# Antibody Fv variants against a GNAT family acetyltransferase

The target was an acetyltransferase (GNAT) family protein from Actinomycetes.

Target sequence: MWAHILRLDPAPGRIVVAERDGRVAGFAFAGSAQHPDARKNTEPARDLHLFSIYLLADEHGAGAGHALLEATIGQNPAQLWVIGANEHARRFYERHGFEPDGCMVEDPELNGIVEFRMVR

Starting Fv, numbered sequentially along each chain: VH: EVQLVQSGAEVKKPGESLKISCKGSGYTFTSYFIGWVRQMPGKGLEWMGIIFARSGNTRYSPSFQGQVTISADKSITTAYLQWSSLKASDTAMYYCARTYLYNGLDYWGQGTLVTVSS VL: DIVMTQTPLSSPVTLGQPASISCRSSQSLDYGDGDNYVSWLQQRPGQPPRLLIYDDGNRASGVPDRFSGSGAGTDFTLKISRVEAEDVGVYYCMQMLYLPFTFGGGTKVEIK

All structures and binding outcomes here were predicted computationally rather than measured.

## Round 1: heavy F33L + heavy L101Y

In the starting design, heavy F33 (CDR-H1) contacted target M104 and F116, while heavy L101 (CDR-H3) lay against target G84, R90, P100 and F116. Mutating both was predicted to destabilize the complex severely, and the start remained the working design. No reliable binding mode emerged, so neither mutation could be singled out.

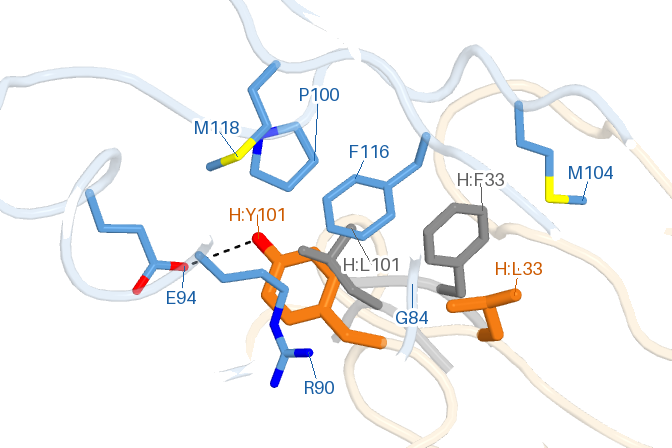
Heavy F33L + L101Y near target R90, M104 and F116, with old side chains gray, new ones orange and target residues blue. In every panel, a dashed line is a polar contact in that particular model; the discussion ignores those that don't recur across predictions.

## Round 2: heavy N57G + heavy L101Y

Heavy L101Y was next combined with mutation of heavy N57 (CDR-H2), which hydrogen-bonded to the target G102 backbone. This pair was also predicted to be strongly deleterious and was dropped. The Fv again could not be placed with confidence. The shared tyrosine may have been too bulky or polar for its site, although it was not tested alone.

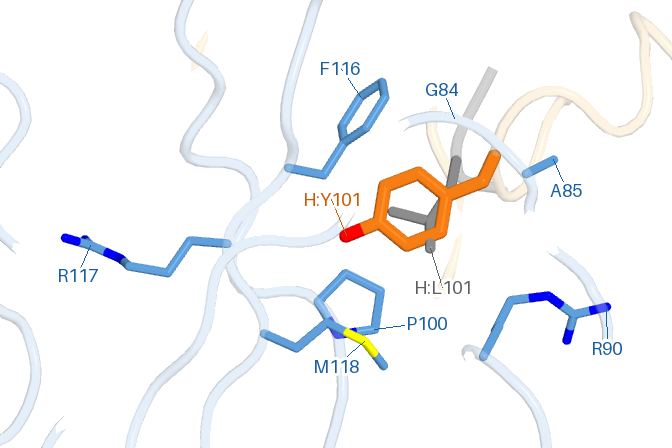
Heavy L101Y among target G84, R90, P100 and F116.

## Round 3: light Y37P

Light Y37 (CDR-L1) rested against target A85. Proline was predicted to stabilize the complex and entered the working design. It only grazed A85, but light Y31 left target L110 and I113 to hydrogen-bond with the A85 backbone, and light N58 bonded to target E87. Removing the ring probably let neighboring residues settle differently against the target.

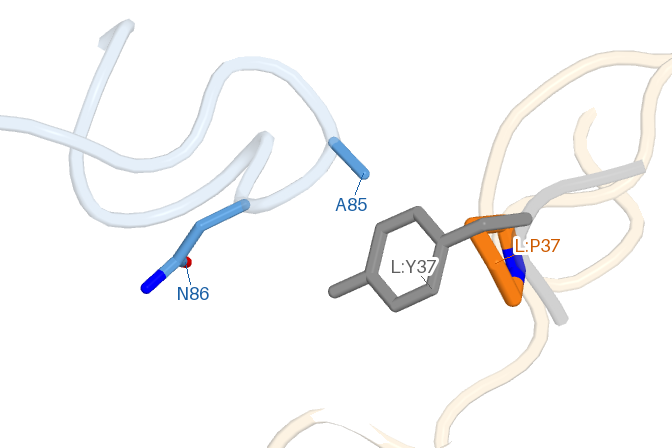
Light Y37P beside target A85 and N86.

## Round 4: heavy F33S + heavy S55D

Heavy F33 now touched target F116, and heavy S55 (CDR-H2) brushed target D101 and G102. Their replacement was predicted to be neutral and was not kept. Heavy S33 made no stable contact, heavy D55 stayed peripheral, and nearby CDR-H2 contacts loosened. The ring at heavy 33 thus appeared dispensable.

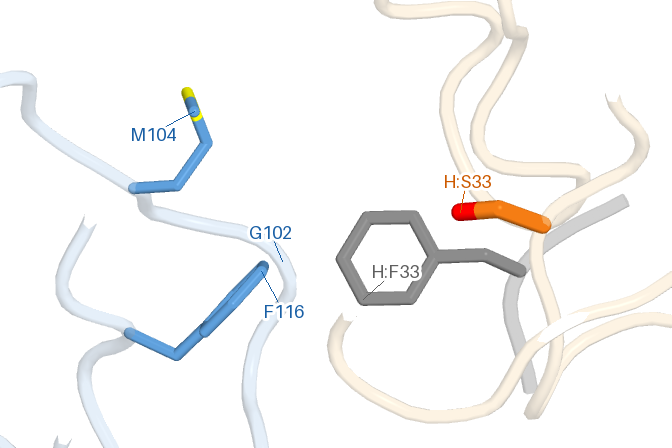
Heavy F33S with target G102, M104 and F116.

## Round 5: heavy L101M + light Y31I

Heavy L101 sat among target R90, P100, F116 and M118, and light Y31 lay along target I83, A85 and N86. The predicted effect was neutral, leaving the working design unchanged. Both new side chains kept those neighbors, though isoleucine lacked the hydrogen bond to A85. Nonpolar contact apparently sufficed at both sites.

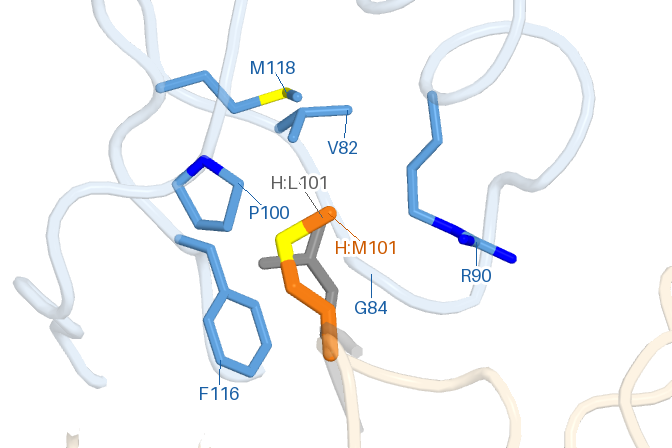
Heavy L101M among target R90, P100, F116 and M118.

## Round 6: heavy F33Y + heavy N57L

These mutations altered the partners of target F116 and the target G102 backbone, respectively. Predicted to be neutral, they were set aside. Heavy L57 touched G102 without bonding to it, while heavy Y33 gained a hydrogen bond to that backbone, so one bond may have offset the other.

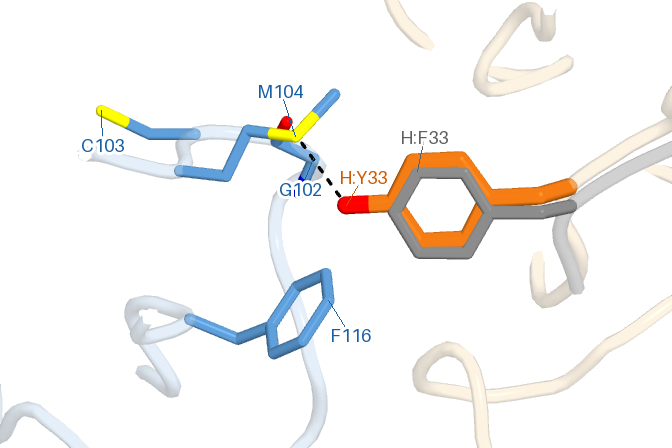
Heavy F33Y near target G102, M104 and F116.

## Round 7: heavy F52Y + heavy L101G

Heavy F52 (CDR-H2) covered the target P100–G102 loop, and heavy L101 filled the site between target P100 and F116. The pair was predicted to destabilize the complex and was discarded. Heavy Y52 kept its coverage and took over the P100 backbone bond from heavy R54, whereas heavy G101 scarcely reached the target. Lost hydrophobic contact at heavy 101 was the likelier cause.

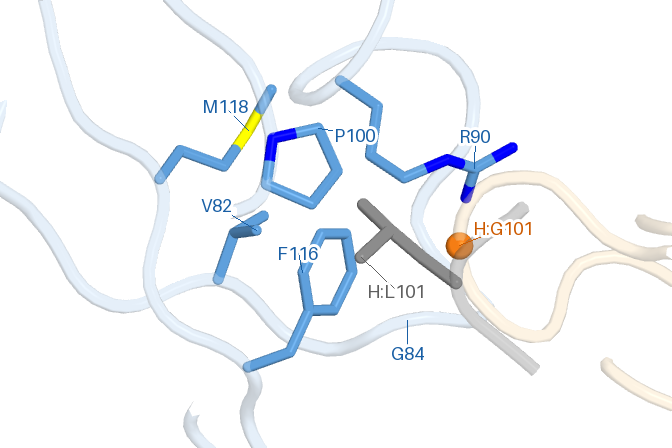
Heavy L101G with target G84, R90, P100 and F116.

## Round 8: heavy L101I + heavy Y102R

Heavy L101 contacted target R90, P100, F116 and M118, and adjacent heavy Y102 met target M104, V114 and F116. Together the mutations were predicted to be beneficial, and both were carried forward. Isoleucine exchanged target R90 for V82, while arginine touched target G84 and hydrogen-bonded to the I83 backbone. Either change could have outweighed the loss of the bond from light Y31 to target A85.

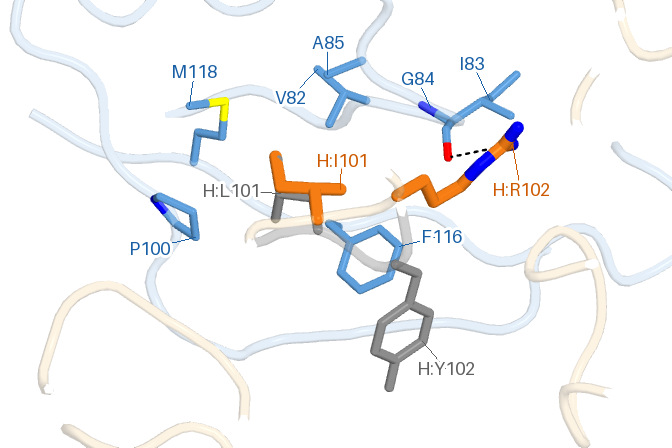
Heavy L101I + Y102R near target V82, I83, G84 and F116.

## Round 9: heavy F52Y + heavy Y100W

Heavy F52 lay over target P100–G102, while heavy Y100 (CDR-H3) contacted target R90 and P100 and hydrogen-bonded to E94. A large destabilization was predicted, and the variant was rejected. No dependable structure resulted. Because heavy Y52 had been accommodated in round 7, suspicion fell on tryptophan, which is larger than tyrosine and lacks its hydroxyl.

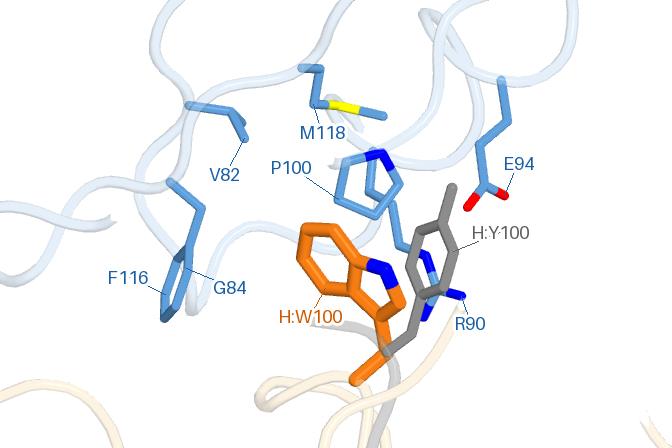
Heavy Y100W beside target R90, E94 and P100.

## Round 10: heavy I101Y + light Y54N

Heavy I101 touched target V82, P100, F116 and M118, and the framework residue light Y54 skimmed target E87. The combination was predicted to be deleterious and was not adopted. Heavy Y101 kept those neighbors and added target R90, but light N54 had no steady partner and heavy N57 lost its hydrogen bond. Crowding by tyrosine may have contributed, as may repulsion from light D56, now close to target E87.

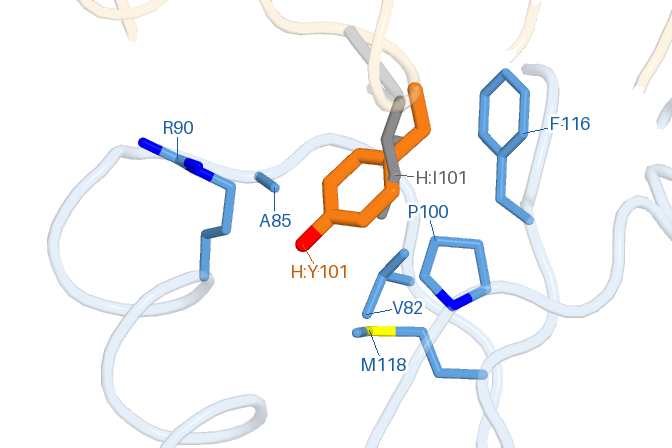
Heavy I101Y among target V82, R90, F116 and M118.

## Round 11: heavy F52S + light Y98Q

Heavy F52 covered target P100–G102, and light Y98 (CDR-L3) leaned on target G112 and I113. Replacing both was predicted to be highly deleterious, so the working design stood. The binding mode became uncertain, plausibly because two separate patches lost aromatic contact at once.

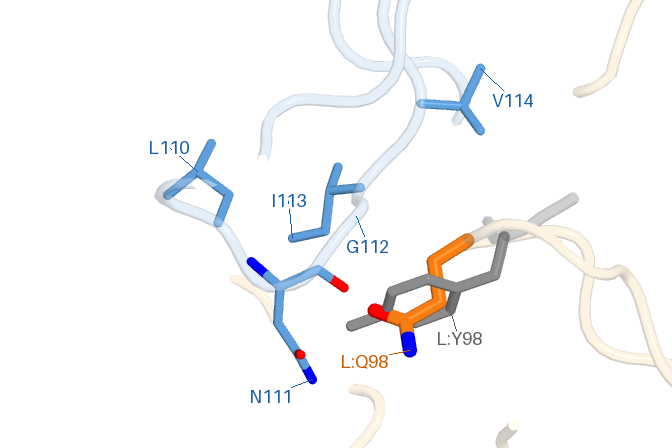
Light Y98Q near target G112 and I113.

## Round 12: heavy R54K

Heavy R54 (CDR-H2) formed a salt bridge with target E99 and a hydrogen bond to the P100 backbone. Lysine was predicted to be neutral, and arginine stayed. Only the salt bridge survived, suggesting that the backbone bond contributed little.

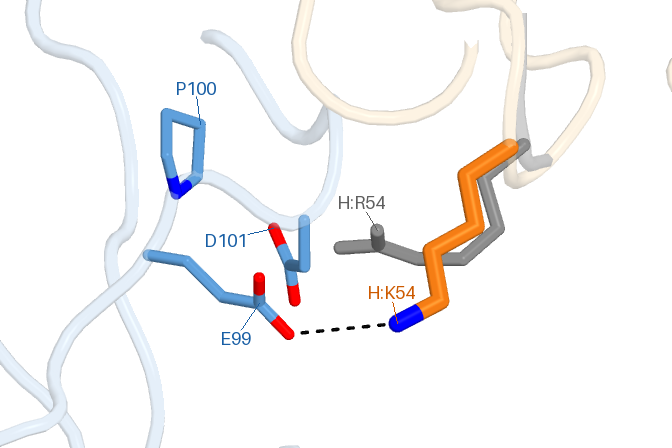
Heavy R54K beside target E99 and P100.

## Round 13: heavy F52V + heavy R102M

Heavy F52 spanned target P100–G102, and heavy R102 engaged target I83 and G84. The mutations were predicted to destabilize the complex, and neither was retained. Valine reached only target G102, heavy N57 lost its bond there, and methionine traded the I83 bond for contact with target F116. Reduced loop coverage was a plausible cause, though methionine may have shared in it.

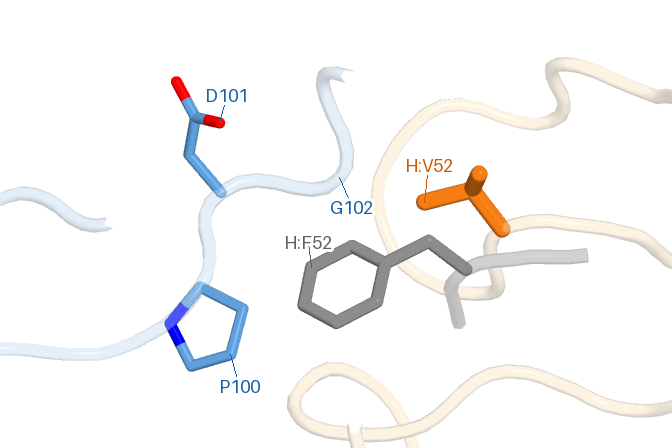
Heavy F52V with target P100, D101 and G102.

## Round 14: heavy R102S + light L99I

Heavy R102 bonded to the target I83 backbone, and light L99 (CDR-L3) contacted target E106 and V114. This pair was predicted to stabilize the complex and joined the working design. Serine touched target F116, isoleucine kept leucine's partners, and light Y31 gained hydrogen bonds to the target A85 and N86 backbone. The small serine may have eased the fit, although the same light Y31 bonds had appeared in round 13 without a net benefit.

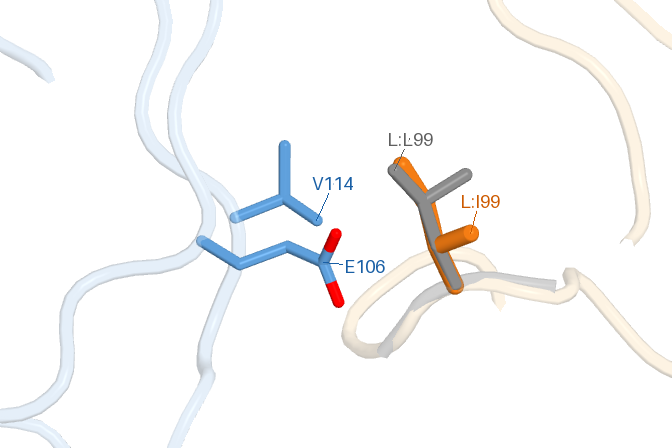
Light L99I against target E106 and V114.

## Round 15: heavy F52N + light I99L

Heavy F52 still covered target P100–G102, and light I99 met target E106 and V114. The predicted effect was deleterious, and the variant was dropped. Leucine kept the same partners. Asparagine bonded to the target G102 backbone but gave up P100 and D101, while heavy R54 and N57 lost their backbone bonds. The missing ring therefore seemed the main liability.

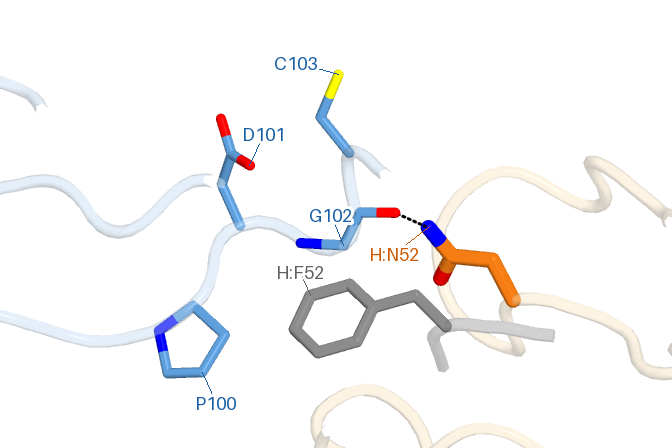
Heavy F52N near target P100, D101 and G102.

## Round 16: heavy I101L + light I99L

Heavy I101 contacted target G84, R90, P100 and F116, and light I99 touched target E106 and V114. Restoring both leucines was predicted to be neutral, so the isoleucines stayed. Heavy L101 exchanged target G84 for M118, light L99 added target M104, and light D55 formed a salt bridge with target R90. This variant differed from the round 3 design only by heavy Y102S, pointing to serine as the main source of the gain since then.

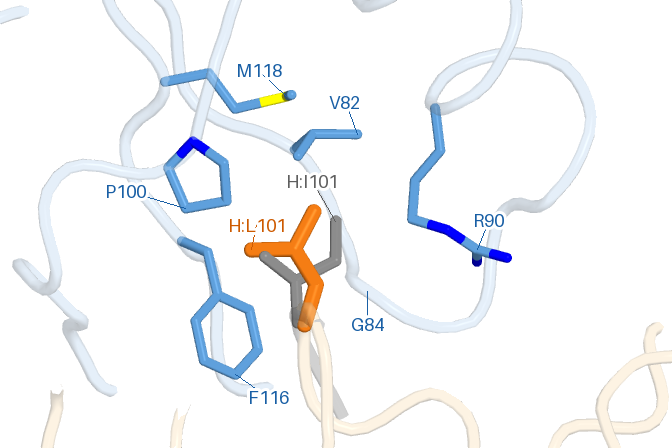
Heavy I101L among target G84, R90, F116 and M118.

## Round 17: heavy S102I

Heavy S102 touched target F116. Isoleucine was predicted to be deleterious, and serine was retained. The F116 contact persisted, while light Y54 lost contact with target E87. The contacts did not clearly explain the penalty, though a branched side chain may have strained the loop.

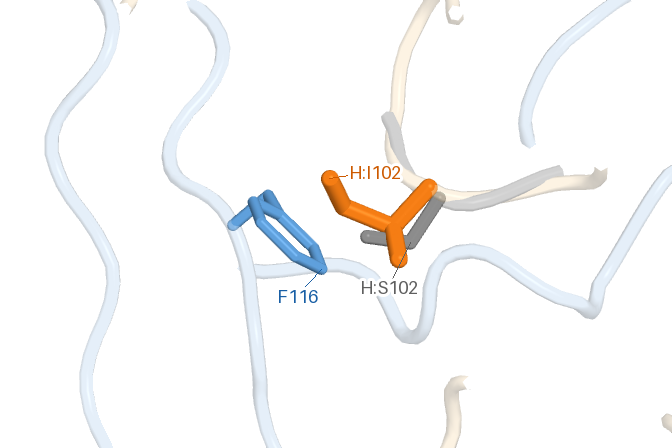
Heavy S102I beside target F116.

## The final design and what the target favors

The best design came from round 14 and carried heavy L101I + heavy Y102S + light Y37P + light L99I. Its interface was modelled with confidence, and its complex was predicted to be far more stable than the starting one.

Final Fv: VH: EVQLVQSGAEVKKPGESLKISCKGSGYTFTSYFIGWVRQMPGKGLEWMGIIFARSGNTRYSPSFQGQVTISADKSITTAYLQWSSLKASDTAMYYCARTYISNGLDYWGQGTLVTVSS VL: DIVMTQTPLSSPVTLGQPASISCRSSQSLDYGDGDNPVSWLQQRPGQPPRLLIYDDGNRASGVPDRFSGSGAGTDFTLKISRVEAEDVGVYYCMQMLYIPFTFGGGTKVEIK

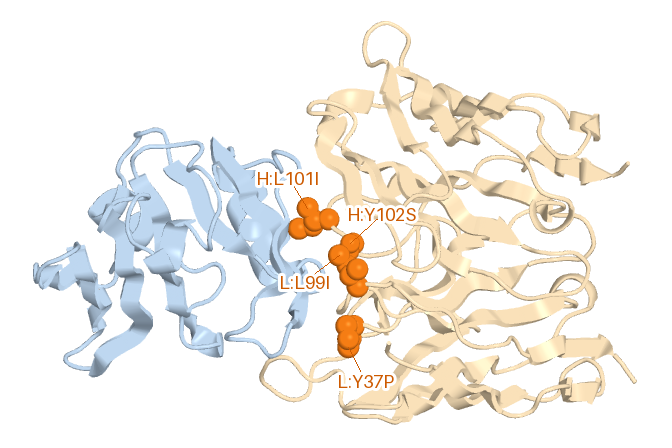
The final complex, with the target pale blue, the binder pale orange and side chains that differ from the start as orange spheres.

The predictions favored an interface built on phenylalanine at heavy 52 over target P100–G102, tyrosine at heavy 100 bonded to target E94, and a medium-sized nonpolar residue (isoleucine, leucine or methionine) at heavy 101 against target P100 and F116. Light L97, Y98 and I99 covered target G112–V114, and heavy R59 paired with target E106. Proline at light 37 and serine at heavy 102 had the clearest support as improvements, while heavy 33, 54 and 57 and light 31 tolerated some substitution.

The predictions disfavored isoleucine at heavy 102. On the less certain evidence of paired mutations, they also argued against tyrosine or glycine at heavy 101, tryptophan at heavy 100, and loss of the aromatic ring at heavy 52 or light 98.